# Editing a nanobody against GTP-dependent dephospho-CoA kinase

An aspartate at the end of a run of acidic residues marks this site on GTP-dependent dephospho-CoA kinase from Candidatus Bathyarchaeota archaeon. Leucines and arginines share the surface with it. The binder is a 113-residue nanobody.

Target sequence: MKIRRLTPTSRKKLQKPWGILIRGSPEQILEEFRKMVKEEKPSKIISVGDKVSQFLAAHGFPVHMFIVDGKVMRKPVVLSALSADEVLRVENPAGVITEQAFNTVMRAASRNRRIKIFVEGEEDLLAVPAALGAPEGAFLVYGQPGEGMVVVKVTAELKRLAREIYEEMEEVSKS

Starting binder: DVQLVESGGGLVQPGGSLRLSCAASESSAMNGRMAWYRQGPGEQRELVAVIKLLGATDYADSVKGRFTISRDNAKNMVYLLMSNLRPEDTAVYYCNRLGYTPWGQGTQVTVSS

Structure prediction before any mutation:
Amino acid sequence: MKIRRLTPTSRKKLQKPWGILIRGSPEQILEEFRKMVKEEKPSKIISVGDKVSQFLAAHGFPVHMFIVDGKVMRKPVVLSALSADEVLRVENPAGVITEQAFNTVMRAASRNRRIKIFVEGEEDLLAVPAALGAPEGAFLVYGQPGEGMVVVKVTAELKRLAREIYEEMEEVSKS
Amino acid sequence: DVQLVESGGGLVQPGGSLRLSCAASESSAMNGRMAWYRQGPGEQRELVAVIKLLGATDYADSVKGRFTISRDNAKNMVYLLMSNLRPEDTAVYYCNRLGYTPWGQGTQVTVSS
Repeated sequence: MKIRRLTPTSRKKLQKPWGILIRGSPEQILEEFRKMVKEEKPSKIISVGDKVSQFLAAHGFPVHMFIVDGKVMRKPVVLSALSADEVLRVENPAGVITEQAFNTVMRAASRNRRIKIFVEGEEDLLAVPAALGAPEGAFLVYGQPGEGMVVVKVTAELKRLAREIYEEMEEVSKS
Repeated sequence: DVQLVESGGGLVQPGGSLRLSCAASESSAMNGRMAWYRQGPGEQRELVAVIKLLGATDYADSVKGRFTISRDNAKNMVYLLMSNLRPEDTAVYYCNRLGYTPWGQGTQVTVSS
């Protein structure tokens, strides 16, 4: 199985938030995000991370794809409230993007179904294939309410950055 | 192998602040989630804060609103800013890749009047 592993160069490109950082109380974040959704009318909303996914679902946002690992602070969490038409499972160890996870997320991000992707490992870097596969005008959301939530608008420029990051990661064959 | 070196501990009065630092010996140690743990006298090591690669954070209930974890991926550093310290925060503090790296010596934080 092919994987791509972070290098110092690709990791440095992850230093800056990909989008708008919303800070404040959960109530303030909710208010600002509702305003963004009303103004921008995103074609899809994709969330990466368990807490942000639960926050968006609990407040009635139509999330088209959840990318989650089922754990918060290394403890299992109940994700039954994250409604989806389809559930997919991938393996993605820390600091890498596996070929399986990349292809699965890429294809799912473009579909017109609600999809929940369960990740065995760490889901953070799967924001890369999500950005690449999502239609322009979609929102990609990560972080968590109360600590800082990043809202990323999927644009051609974002896709170029995401592709650049992915291509700069080191391809390694698993043995 | 990969080593994580903690620093910045010390003696502080209740209500005080400290900033802990964690330096990684290799950049690859920073390729995943990073965490701070603590171990008080006679207690088991407990997870205090986690920061994901893209900056999302989470905290134990006992420290929410008082502690802030951060990371600098370019410098291979992880930090824990501790505010409004209480005597029960007294512990040896460790950084780690969620149990996947060897434990360092830690840094002692003592909160007493």

All structures and binding outcomes here are computed predictions, not measurements. Numbering runs sequentially along each chain rather than by an antibody scheme, and every edit is in the binder.

## p.Leu53Ile

Q: In predicted binding, is p.Leu53Ile an improvement or a regression over the starting design?

A: Neither; it performs on par, and the start remains the working design. In CDR2, either hydrophobic isomer rests against target Leu6, Arg11, Asp124 and Leu125, with a backbone hydrogen bond to Asp124.

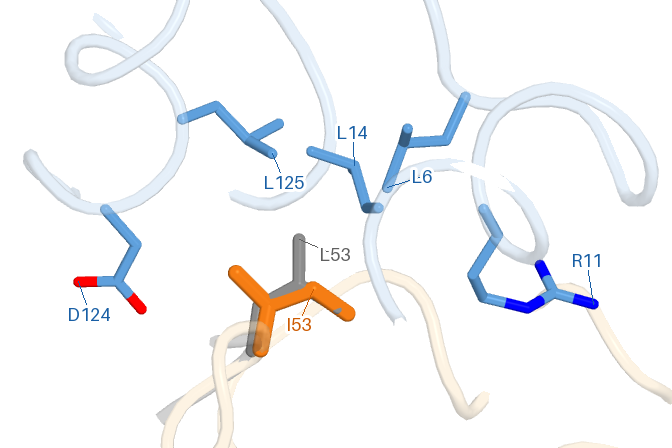
p.Leu53Ile, with the old side chain gray, the new one orange, and target Leu6, Arg11, Asp124 and Leu125 blue. Here and below, any dashes link polar atoms that lie close in one sampled model; some don't hold up in repeat predictions, and the text doesn't count them.

## p.Leu54Arg

Q: Does p.Leu54Arg gain or lose affinity compared with the working design?

A: Neither; predicted affinity is conserved, and leucine stays. Arginine keeps this CDR2 position's contacts with target Leu14 and Tyr142, hydrogen-bonds to both and reaches Trp18. Binder Leu53 loses contacts, possibly offsetting the gains.

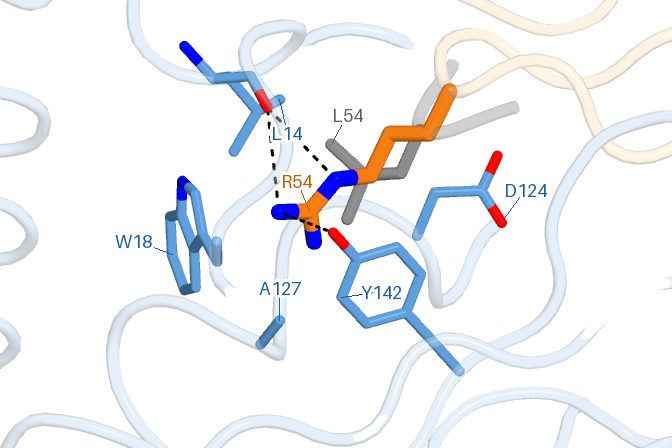
p.Leu54Arg beside target Leu14, Trp18 and Tyr142.

## p.Tyr100Arg

Q: Suppose someone swaps in p.Tyr100Arg. Is that an upgrade for binding?

A: Yes, a predicted upgrade, and it enters the working design. The CDR3 tyrosine only grazes target Arg74, and the arginine finds no lasting partner, so the contacts do not explain the gain.

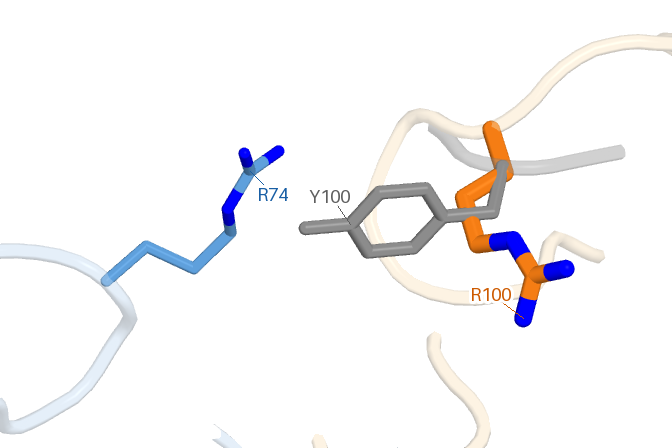
p.Tyr100Arg with target Arg74.

## p.Lys52Arg and p.Leu53Tyr

Q: Is p.Lys52Arg with p.Leu53Tyr an improvement or a regression?

A: A predicted regression; neither is kept. In CDR2, arginine retains the salt bridge to target Glu123 and adds one to Asp124, while tyrosine keeps leucine's hydrophobic partners. Binder Arg33 loses its own bridge to that aspartate. The arginines may compete, or the ring may fit poorly.

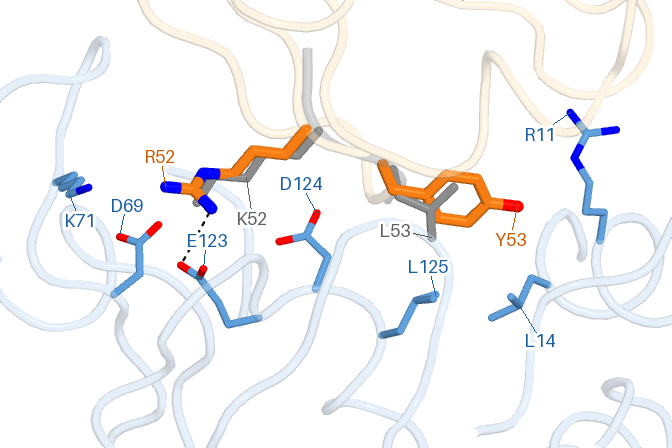
p.Lys52Arg and p.Leu53Tyr among target Leu14, Glu123, Asp124 and Leu125.

## p.Arg33Leu and p.Leu53Ile

Q: Does the variant with p.Arg33Leu and p.Leu53Ile gain or lose affinity?

A: It loses predicted affinity and is dropped. In CDR1, binder Arg33 forms salt bridges with target Asp69, Glu122, Glu123 and Asp124, which uncharged leucine cannot do. That is the likelier cause, since p.Leu53Ile alone is neutral in the starting design.

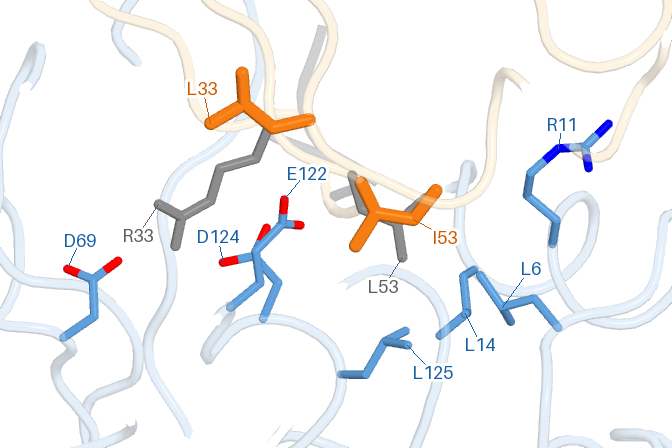
p.Arg33Leu and p.Leu53Ile near target Asp69, Glu122, Asp124 and Leu125.

## p.Asn31Lys

Q: Would swapping in p.Asn31Lys be an upgrade?

A: No, a large predicted downgrade, so asparagine stays. This CDR1 amide hydrogen-bonds to target Arg11 and the backbone of Leu6, whereas lysine merely lies against target Gly95. An amide both donates and accepts hydrogen bonds, which probably suits these partners better than a long, positive side chain.

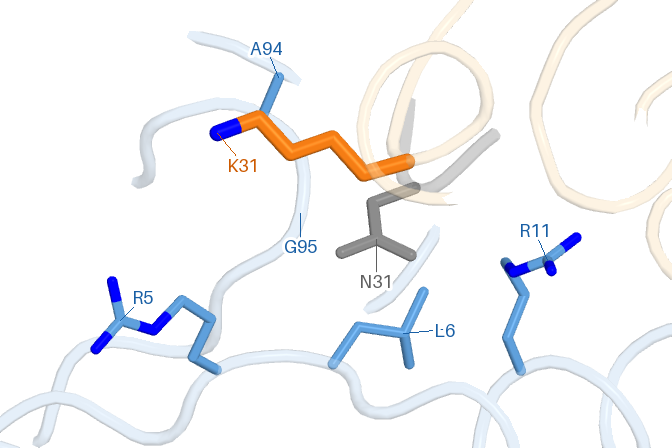
p.Asn31Lys with target Leu6, Arg11 and Gly95.

## p.Lys52Thr and p.Thr57Ser

Q: Are p.Lys52Thr and p.Thr57Ser together an improvement or a regression?

A: Neither; modelled binding is on par, and the working design stands. In CDR2, position 52 loses its salt bridge to target Glu123, and position 57 its backbone hydrogen bond to target Gln144. Both interactions appear dispensable here.

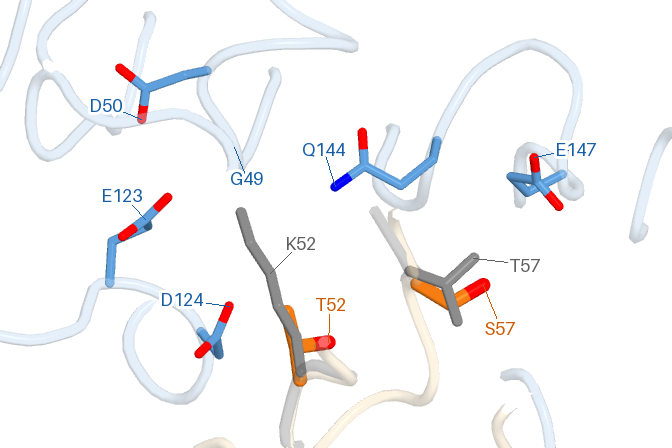
p.Lys52Thr and p.Thr57Ser beside target Glu123, Asp124, Gln144 and Glu147.

## p.Leu53Val and p.Leu98His

Q: Does pairing p.Leu53Val with p.Leu98His gain or lose affinity?

A: It gains predicted affinity, and both edits carry forward. The smaller valine trades target Leu6 and Leu14 for Asp124 while staying against Leu125. In CDR3, histidine preserves leucine's packing and backbone hydrogen bond with target Arg74. The contacts offer no clear cause, and neither edit can be credited alone.

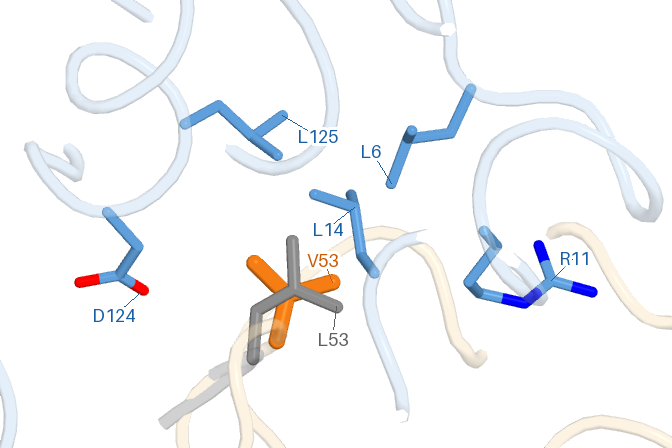
p.Leu53Val among target Leu6, Leu14, Asp124 and Leu125.

## p.Gly99Ala

Q: Suppose p.Gly99Ala goes in. Is that an upgrade?

A: No, a predicted downgrade, and glycine stays. Either residue at this CDR3 position only brushes target Arg74. Elsewhere, binder Asp58 loses its packing against target Lys51, but the cause of the decline is unclear.

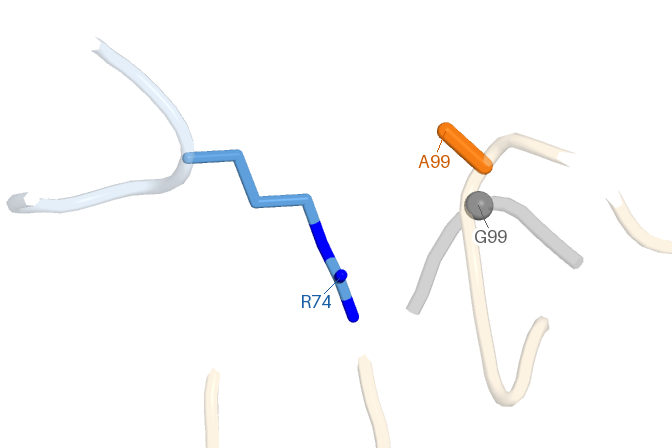
p.Gly99Ala near target Arg74.

## p.Tyr59Asp and p.Gly99Val

Q: Is p.Tyr59Asp with p.Gly99Val an improvement or a regression?

A: A computed regression; both are discarded. The CDR2 tyrosine leans on target Glu147, a contact that aspartate loses, perhaps through charge repulsion. Valine, like glycine, hardly meets target Arg74. Either edit could be responsible.

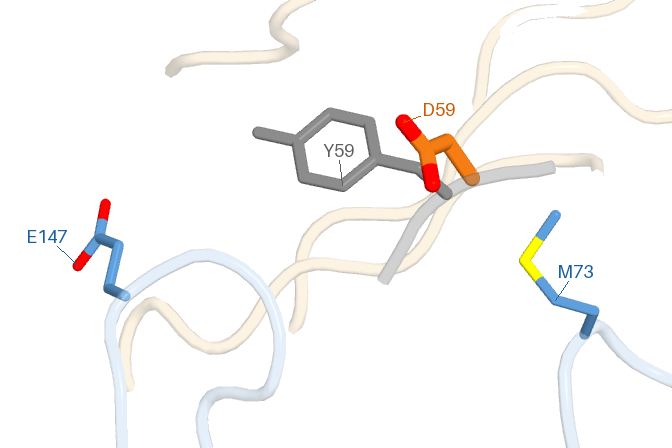
p.Tyr59Asp with target Met73 and Glu147.

## p.Met30Leu

Q: Does p.Met30Leu gain or lose affinity?

A: Neither; expected affinity is conserved, and methionine stays. Both hydrophobic side chains reach from CDR1 to target Arg11, apparently doing the same job.

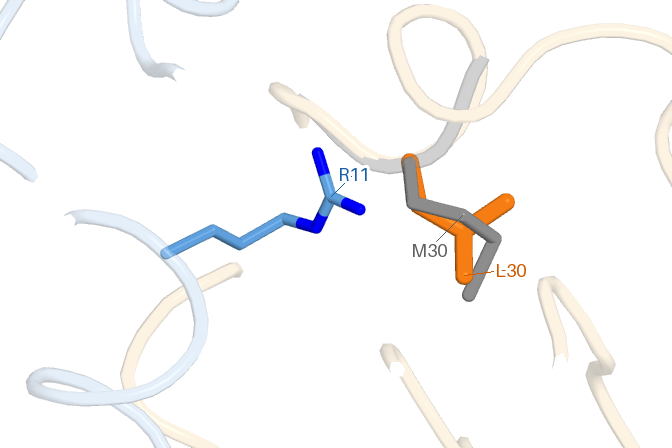
p.Met30Leu beside target Arg11.

## p.Lys52Leu and p.Asp58Met

Q: Would swapping in p.Lys52Leu and p.Asp58Met be an upgrade?

A: No, a large predicted downgrade, and neither is kept. Binder Lys52 forms a salt bridge with target Glu123, and binder Asp58 with target Lys51; the hydrophobic replacements lose both. Because a variant with threonine at 52 is tolerated, suspicion falls on position 58 or the combined loss, though leucine itself may fit badly.

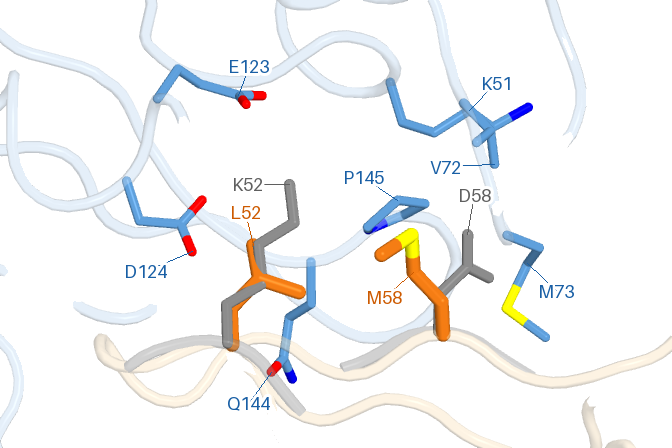
p.Lys52Leu and p.Asp58Met near target Lys51, Met73, Glu123 and Asp124.

## p.Tyr59His

Q: Is p.Tyr59His an improvement or a regression?

A: A predicted improvement, and it joins the working design. Where tyrosine simply rests against target Glu147, histidine hydrogen-bonds to it through both side chain and backbone. The compact polar ring plausibly suits the carboxylate better. Binder Leu54 also gains contact with target Asp124 and Leu125.

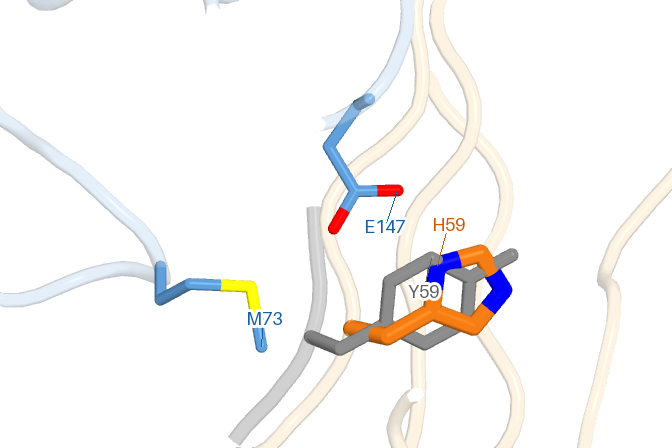
p.Tyr59His with target Met73 and Glu147.

## p.Arg33Lys and p.Lys52Arg

Q: Does combining p.Arg33Lys and p.Lys52Arg gain or lose affinity?

A: It loses predicted affinity, and the pair is set aside. The salt bridge to target Asp124 passes from binder position 33 to 52, and binder Leu54 loses touch with target Asp124 and Leu125. Net charge is unchanged, suggesting that the shape and placement of the charged groups matter.

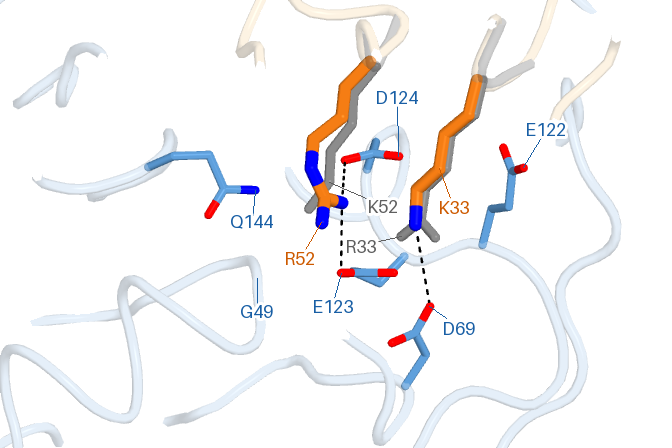
p.Arg33Lys and p.Lys52Arg among target Asp69, Glu122, Glu123 and Asp124.

## p.Leu54Ser

Q: Suppose someone swaps in p.Leu54Ser. Is that an upgrade?

A: No, a modelled downgrade, so leucine remains. It nestles among target Leu14, Asp124, Leu125 and Tyr142, while serine only skims target Leu14 and Gln15. Since arginine is tolerated here, size seems more important than strict hydrophobicity.

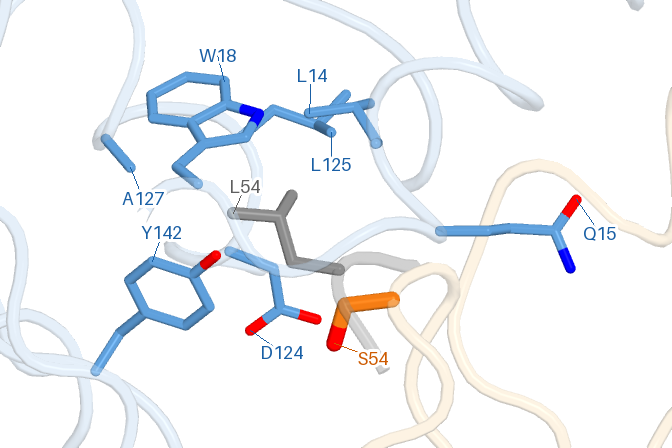
p.Leu54Ser beside target Leu14, Gln15, Asp124, Leu125 and Tyr142.

## p.Gly99Glu

Q: Is p.Gly99Glu an improvement or a regression?

A: Neither; predicted binding is on par, and glycine stays. Despite its opposite charge, glutamate engages target Arg74 as faintly as glycine does. The contacts do not settle why it is tolerated when alanine is not.

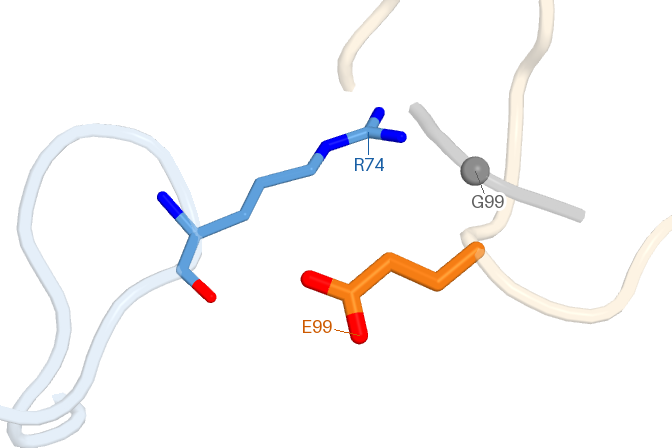
p.Gly99Glu near target Arg74.

## What the target wants

The best design overall carries p.Leu53Val, p.Tyr59His, p.Leu98His and p.Tyr100Arg. Its predicted binding is far better than the starting design's, and its interface is modelled with confidence.

Final binder: DVQLVESGGGLVQPGGSLRLSCAASESSAMNGRMAWYRQGPGEQRELVAVIKVLGATDHADSVKGRFTISRDNAKNMVYLLMSNLRPEDTAVYYCNRHGRTPWGQGTQVTVSS

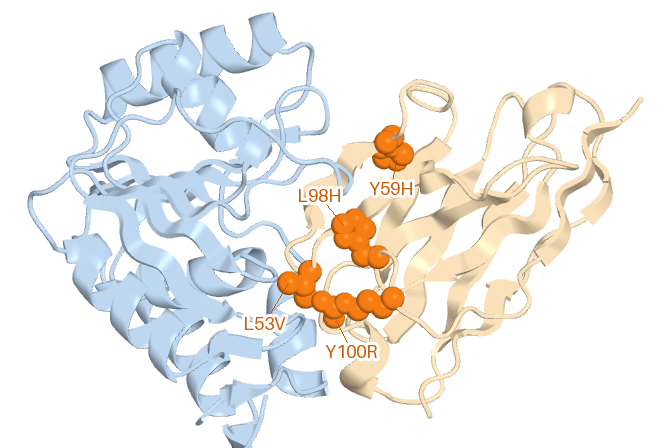
The whole final complex, with the target pale blue, the binder pale orange and the changed side chains as orange spheres.

In the binder's CDR1, the predictions favor an amide at 31 for target Leu6 and Arg11, and arginine at 33 for the acidic cluster around target Asp124. In CDR2, they favor a compact hydrophobic residue at 53, a side chain at 54 long enough to reach target Tyr142, and histidine at 59 for target Glu147. An acid at 58, facing target Lys51, is probably worth keeping. In CDR3, they favor arginine at 100 for reasons the contacts leave open, while histidine at 98 and valine at 53 are supported only as a pair.

The predictions disfavor lysine at binder position 31, serine at 54 and alanine at 99. On the less certain evidence of paired edits, they also argue against replacing binder Arg33, placing arginine at 52 or an acid at 59, and removing the charges at 52 and 58 together.